Interviewer: The target is glycolipid transfer protein isoform X1 from Ceratosolen solmsi marchali.

Target sequence: MNLPMFPEPINGEISSKDFLTASRGVIRILDYCGKMFMPVKHNLQVNIDKIAKIFNLNRKNYSTLQKIIIEQKNEVESRTVIDALLWLGRGLHMIQLFFESIVNDFESGKGSEDLVACLNKSYELTLEPYHGYISQQLYGLLARMMPTRSQILQSIANGFYLLINSYISLLWIGRVHTTIWIFVKINHYRI

Starting minibinder: SSEEYKKKKRKMKKLEKLLLKLLDLASSDDDSDSADSKSERRKRRRKIKKLFKEVDKEIKEMFA

Co-folded model of the target and the binder:
């Protein structure tokens, strides 16, 4: 399986089409990880759909994420799409960090069966600072559904190794999220 | 057994529905730019609290 890479910025701008395509690719990776990831997939999909709705209204005018942010700045729905971009970036970043931890454990030969510590660390670095109390409590419930390393590897068998080797494209998620966050703060939220 | 598998599958689908509903309500509660009235926000938070307890119970029974 070839996963689409996240686009590199061109002149500081990120292709909307390629970003959405790559984001959908991450959801396909999560399909192999088991049903515990269904709430994560749902949240990512909801935000992808919000962004795609705006992009499809005028693909030329909304060809980059930055153009979406600028052109939507004073629109009634600007908070909806801006929030969707921020939350999607944060969610993708958490997934990147979690999978990096799994790959590092696999390549080191130390694979821990308990993945909750890795998940907690990834959450703390990405989503936790932006979650309210209720959302943080919901995370705690979801973390208890986390399968063991053996269960994940068994549930996605031979396909998972190929997907992980393709995850290098996900190394750009952190840079993409940072670029979106900075651009949103400059244009829509005052420091 | 086959009946135990079917029962476990139905419980998982119920849990998934509850989690999706709770996730959507929690996301709405985090949105500080909502036009919802004070009364509507309180009703939503009571519903969240009830769902949270139900989900917590289902997870404990299923994943002990």
């Amino acid at each position: 399986m070839n996963l689409p890479m996240f686009p590199e910025p061109i002149n500081g701008e990120i292709s909307s089409k390629d970003f959405l395509t790559a984001s959908r690719g991450v959801i396909r990776i999560l399909d192999y990880c088991g049903k515990m990831f269904m709430p994560v997939k749902h949240n990512l999909q909801v935000n992808i759909d919000k962004i795609a709705k705006i992009f499809n209204l005028n693909r030329k005018n909304y060809s980059t994420l930055q153009k979406i942010i600028i052109e939507q700045k004073n629109e009634v729905e600007s908070r909806t799409v801006i929030d969707a971009l921020l939350w999607l970036g944060r969610g993708l970043h958490m997934i990147q960090l979690f999978f990096e931890s799994i790959v590092n454990d696999f390549e080191s030969g130390k694979g821990s069966e308990d993945l909750v510590a890795c998940l907690n660390k990834s959450y703390e670095l990405t989503l936790e600072p932006y979650h309210g109390y209720i959302s943080q409590q919901l995370y705690g419930l979801l973390a208890r559904m986390m399968p063991t390393r053996s269960q994940i590897l068994q549930s996605i068998a031979n396909g998972f190794y190929l997907l992980i080797n393709s995850y290098i494209s996900l190394l750009w998620i952190g840079r993409v999220h940072t670029t979106i966050w900075i651009f949103v703060k400059i244009n829509h939220y005052r420091i | 057994s086959s009946e135990e598998y079917k029962k476990k599958k139905r419980k998982m689908k119920k849990l998934e529905k509850l989690l999706l509903k709770l996730l959507d309500l929690a996301s709405s509660d985090d949105d500080s730019d909502s036009a919802d009235s004070k009364s509507e926000r309180r009703k939503r938070r009571r519903k969240i609290k009830k769902l949270f307890k139900e989900v917590d119970k289902e997870i404990k029974e299923m994943f002990a």

Designer: Every structure and outcome here comes from computation, not from measured binding.

Interviewer: What does E16Y/D24T do? The binder's Glu16 lies against target Met38, while its Asp24 has no stable contact.

Designer: The variant comes out behind the starting design, our template, in the prediction. It has no reliable pose, and either substitution could be responsible.

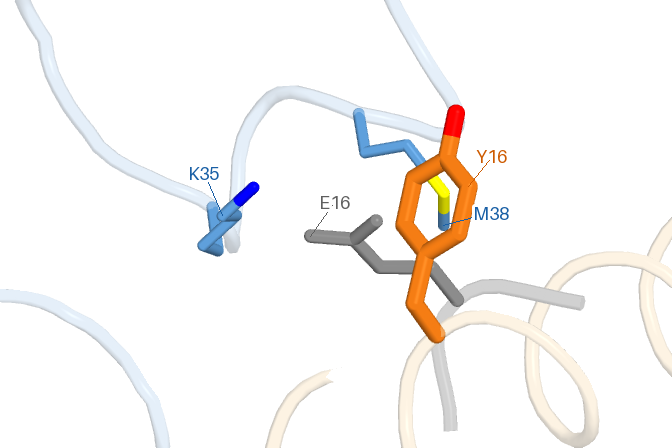
E16Y near target Lys35 and Met38, with the old side chain in gray, the new one in orange and target residues in blue. These views use one predicted model apiece and draw its polar contacts as dashes; the text goes by what most predictions agree on, which may be fewer bonds.

Interviewer: And F52S, where the binder's second helix meets target Gln137, Leu138 and Leu141?

Designer: It is less likely to bind, by the model, which cannot place it with confidence. Serine is small and polar, so it probably leaves bare the largely hydrophobic patch that the ring covers.

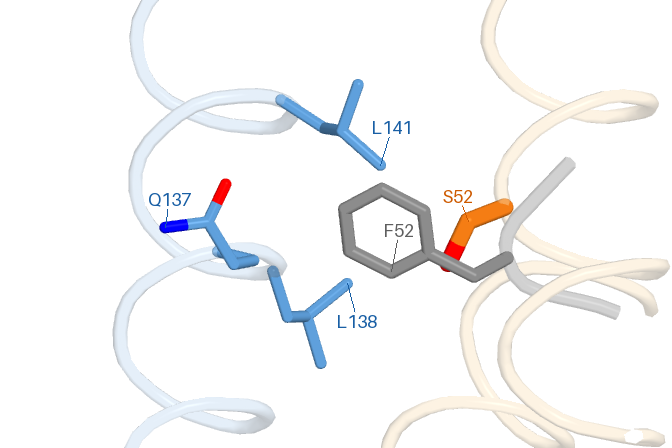
F52S with target Gln137, Leu138 and Leu141.

Interviewer: E16L/A26L replaces the glutamate on target Met38 and an alanine that grazes target Ile134 and Ser135. How does it fare?

Designer: The prediction puts it behind, with no settled pose. Leucine might seem a natural partner for methionine, but this pair cannot show how either leucine behaves alone.

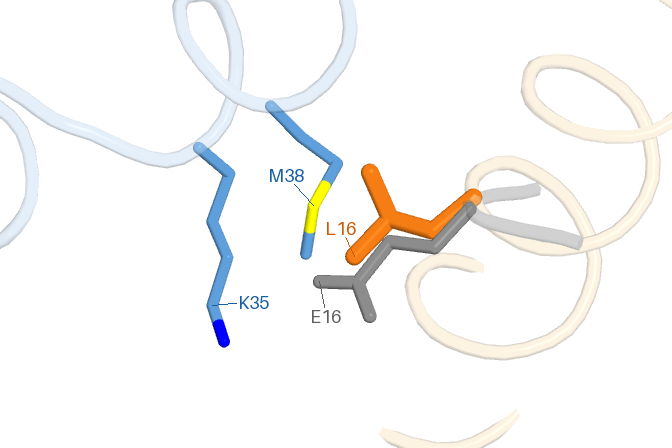
E16L beside target Lys35 and Met38.

Interviewer: What about D24A/D30G? Binder Asp24 has no regular partner, and Asp30 only brushes target Ser135.

Designer: By the model, binding is less likely, and the placement is uncertain. Glycine may loosen the end of the first helix, though two acidic side chains disappear together.

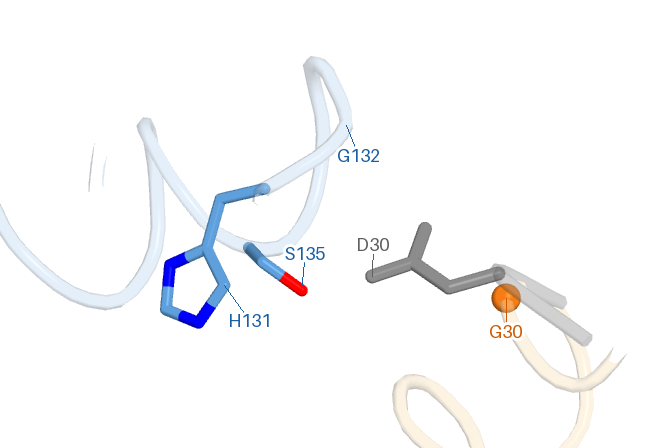
D30G near target His131, Gly132 and Ser135.

Interviewer: A26T/F63T changes the alanine near target Ile134 and Ser135, and the phenylalanine resting on target Met145. What happens?

Designer: It comes out about level in the prediction, so the template stays. Binder Thr26 now packs against Ile134, while Thr63 leaves Met145 and just skims target Arg144. A gain may be cancelling a loss.

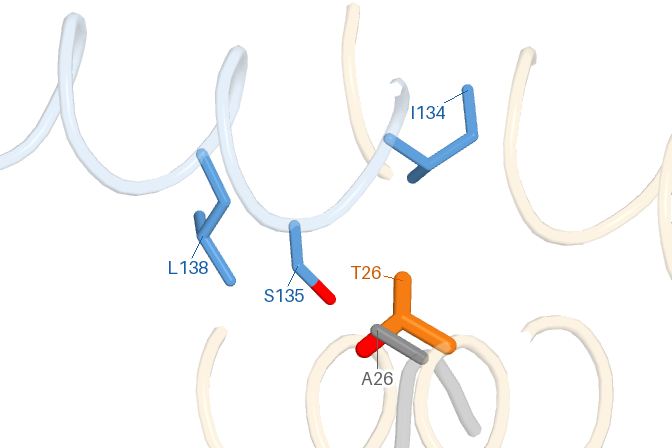
A26T with target Ile134, Ser135 and Leu138.

Interviewer: And E16S/A26L, at the same sites facing target Met38 and Ile134?

Designer: This one falls behind in the prediction, without a dependable pose. Losing binder Glu16 is common to three such results, which makes it a suspect, but leucine at 26 is present in two.

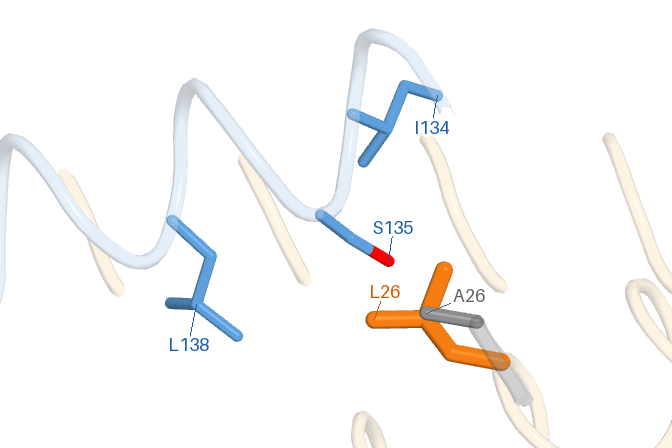
A26L beside target Ile134, Ser135 and Leu138.

Interviewer: In D24P/E54Q, neither original binder residue holds a steady contact. Does changing them matter?

Designer: The variant is more likely to bind, by the model, and becomes the template. Neither new residue touches the target consistently. Elsewhere, binder Asp30 gains a hydrogen bond to the backbone of target Gly132, and binder Leu23 loses target Asn43. Proline might reshape the first helix, but the contacts don't reveal which substitution helps.

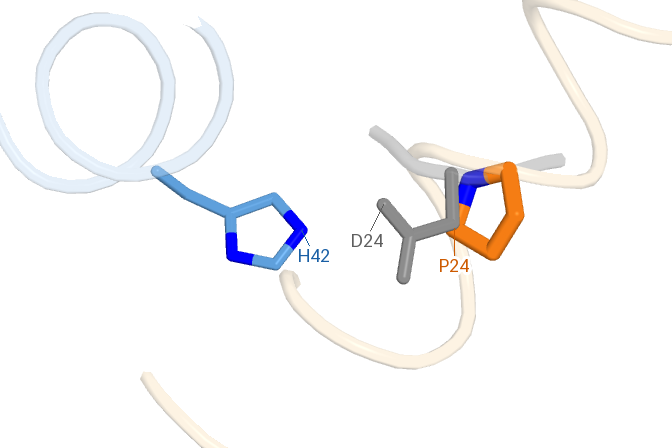
D24P near target His42.

Interviewer: What does D30L do to the aspartate bonded to target Gly132?

Designer: It comes out behind in the prediction, and no convincing pose emerges. A leucine side chain cannot form hydrogen bonds, so the binder probably loses a polar anchor on this target loop.

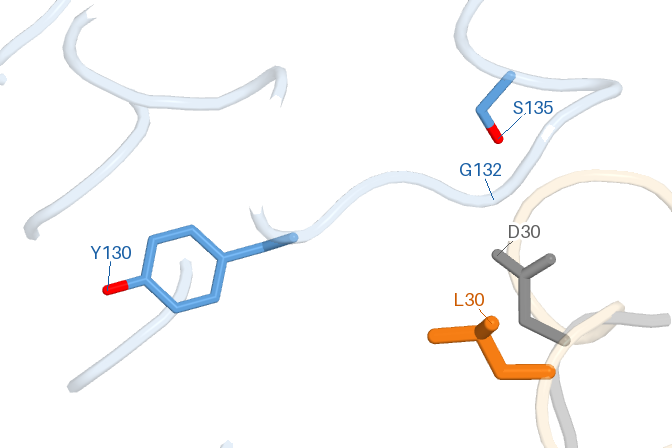
D30L with target Tyr130, Gly132 and Ser135.

Interviewer: Now L19E/F52Q. Binder Leu19 touches target Met38 and Leu142, and Phe52 covers target Gln137, Leu138 and Leu141.

Designer: Binding is far less likely, by the model, with no trustworthy placement. Burying charged or polar groups against hydrophobic residues costs them their contact with water, a plausible penalty at both sites.

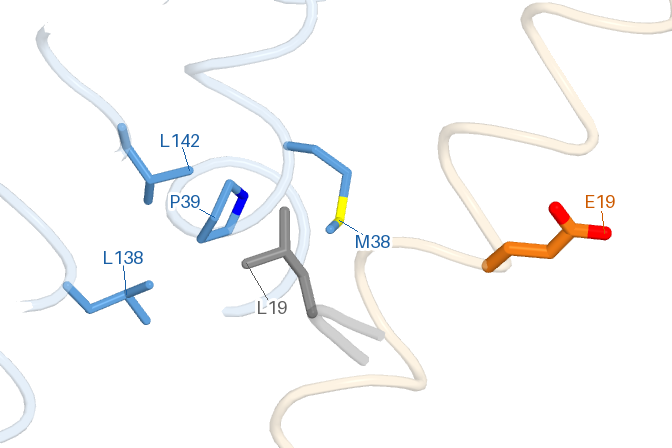
L19E, overlaid on the template's pose, with target Met38, Pro39, Leu138 and Leu142.

Interviewer: How about F63Y, at the ring on target Met145?

Designer: The prediction places it ahead, and it is carried into the template. Tyrosine keeps the Met145 contact, as aromatic rings suit methionine. Its hydroxyl may be comfortable at a partly exposed edge, but no new contact explains the gain.

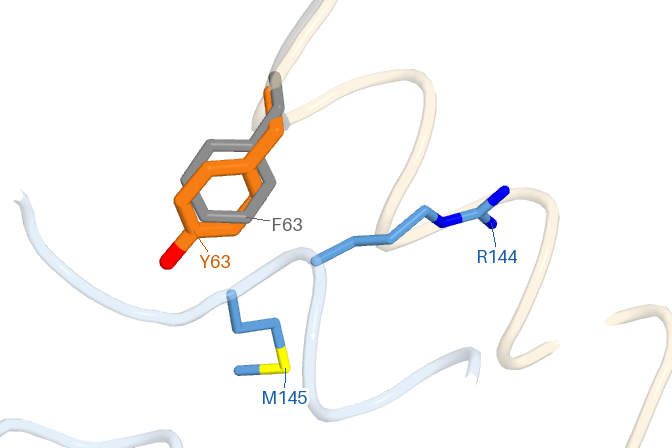
F63Y beside target Arg144 and Met145.

Interviewer: What of E16K/L19F? In this template, binder Glu16 touches target Met38 and forms a salt bridge with target Lys35, while Leu19 meets Met38 and Leu142.

Designer: It comes out far behind in the prediction. Binder Lys16 lies against Lys35 and Met38, Phe19 reaches target Pro39, Leu138, Leu142 and Met145, and binder Val55 picks up target Leu141. Despite the extra packing, a salt bridge has become two neighboring positive charges. That is a likely cost, although the larger ring could also fit poorly.

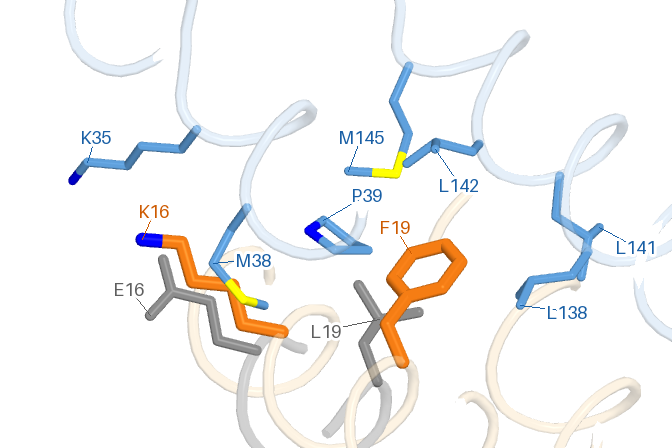
E16K/L19F with target Lys35, Met38, Pro39, Leu138, Leu141, Leu142 and Met145.

Interviewer: And L15F/D30L? Binder Leu15 sits on target Met145, and Asp30 now touches target Gly132 and hydrogen-bonds to target Ser135.

Designer: By the model, this variant is much less likely to bind. Binder Phe15 adds target Leu142, and Ala26 settles against target Ile134. Leu30 still touches Gly132 but loses the hydrogen bond. That fits the result for D30L alone, leaving the effect of Phe15 unclear.

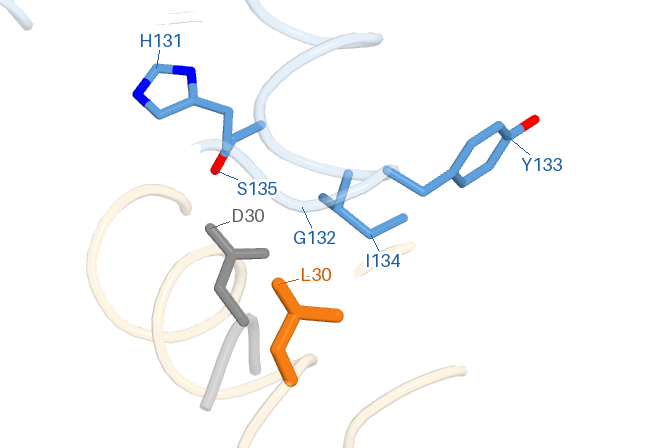
D30L with target His131, Gly132, Tyr133, Ile134 and Ser135.

Interviewer: L23M/V55W replaces a leucine on target Pro39 and His42, and a valine that hardly reaches target Leu141. The result?

Designer: It lands far behind in the prediction and lacks a credible pose. Tryptophan may crowd the interface, or flexible methionine may hold its site less well.

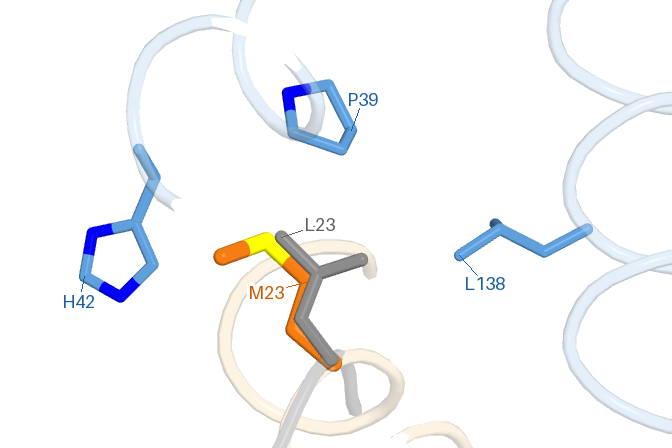
L23M near target Pro39, His42 and Leu138.

Interviewer: What does L15V do at the contact with target Met145?

Designer: The model makes it less likely to bind. Valine still touches Met145, but binder Leu23 loses target His42. Being shorter and less favorable in a helix, valine may subtly shift how the first helix sits.

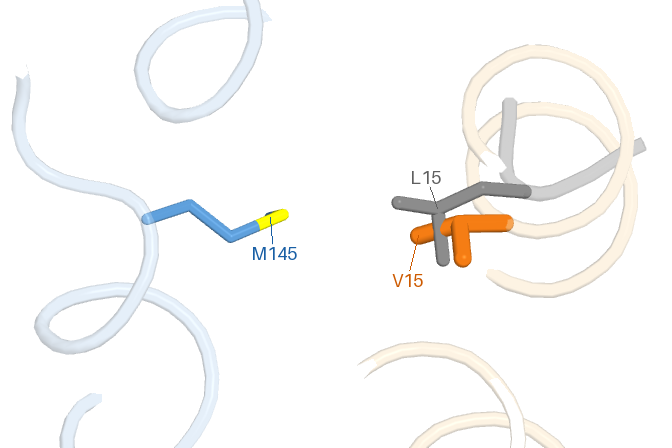
L15V beside target Met145.

Interviewer: And L23I/A26L? Binder Leu23 lies on target Pro39 and His42, while Ala26 is only lightly against target Ile134 and Ser135.

Designer: This variant comes out far ahead in the prediction and becomes the template. Ile23 keeps both partners and adds target Met38, while Leu26 packs against target Ile134 and Leu138. Binder Leu19 also gains Leu138, and Pro24 meets His42 as binder Leu20 leaves it. The fuller hydrophobic packing seems to outweigh losing the salt bridge from binder Asp56 to target Arg144, and bringing binder Asp31 near target Asp83.

Neither substitution can take sole credit. The earlier A26L variants may have suffered from losing Glu16, or from their different template.

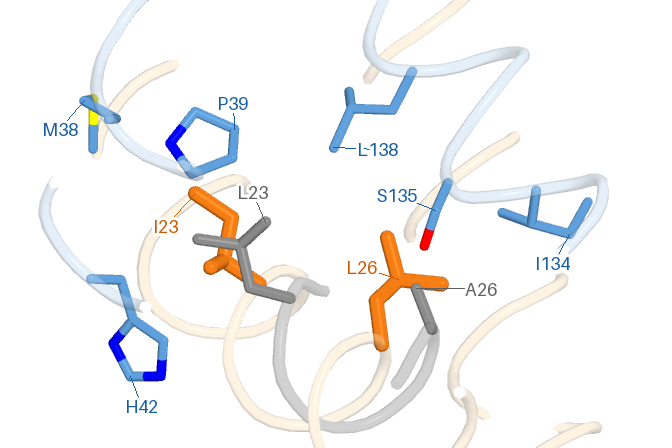
L23I/A26L with target Met38, Pro39, His42, Ile134, Ser135 and Leu138.

Interviewer: Which design is best overall?

Designer: That last one, carrying L23I/D24P/A26L/E54Q/F63Y. It has a confidently modelled interface and is far more likely to bind than the start, by the model.

Final sequence: SSEEYKKKKRKMKKLEKLLLKLIPLLSSDDDSDSADSKSERRKRRRKIKKLFKQVDKEIKEMYA

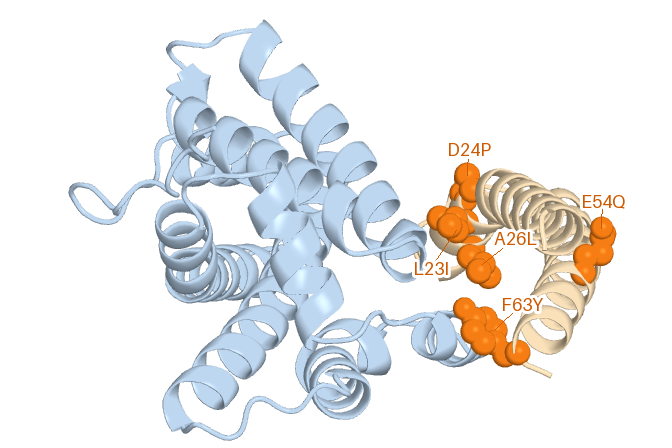
The final complex, with the target in pale blue, the binder in pale orange and side chains that differ from the start as orange spheres.

Interviewer: So what does this target want from a binder?

Designer: The predictions favor a continuous hydrophobic face. On the binder's first helix, Leu19, Ile23 and Leu26 span the target from Met38, Pro39 and His42 to Ile134, Leu138 and Leu142. On the second, Phe52 covers target Leu138 and Leu141. At target Met145, leucine is preferred to valine at binder position 15, and tyrosine to phenylalanine at 63.

They also favor polar partners at the edges: binder Asp30 for target Gly132 and Ser135, and probably binder Glu16 for target Lys35, though Glu16 never changes alone. Pro24 and Gln54 are supported only as a pair.

What they discourage is a polar residue at binder position 52, and probably at 19, leucine at 30, and likely a positive charge facing Lys35. Added bulk needs care too, since variants with new rings at 15, 19 or 55 all fall far behind in the prediction, albeit each with a second substitution.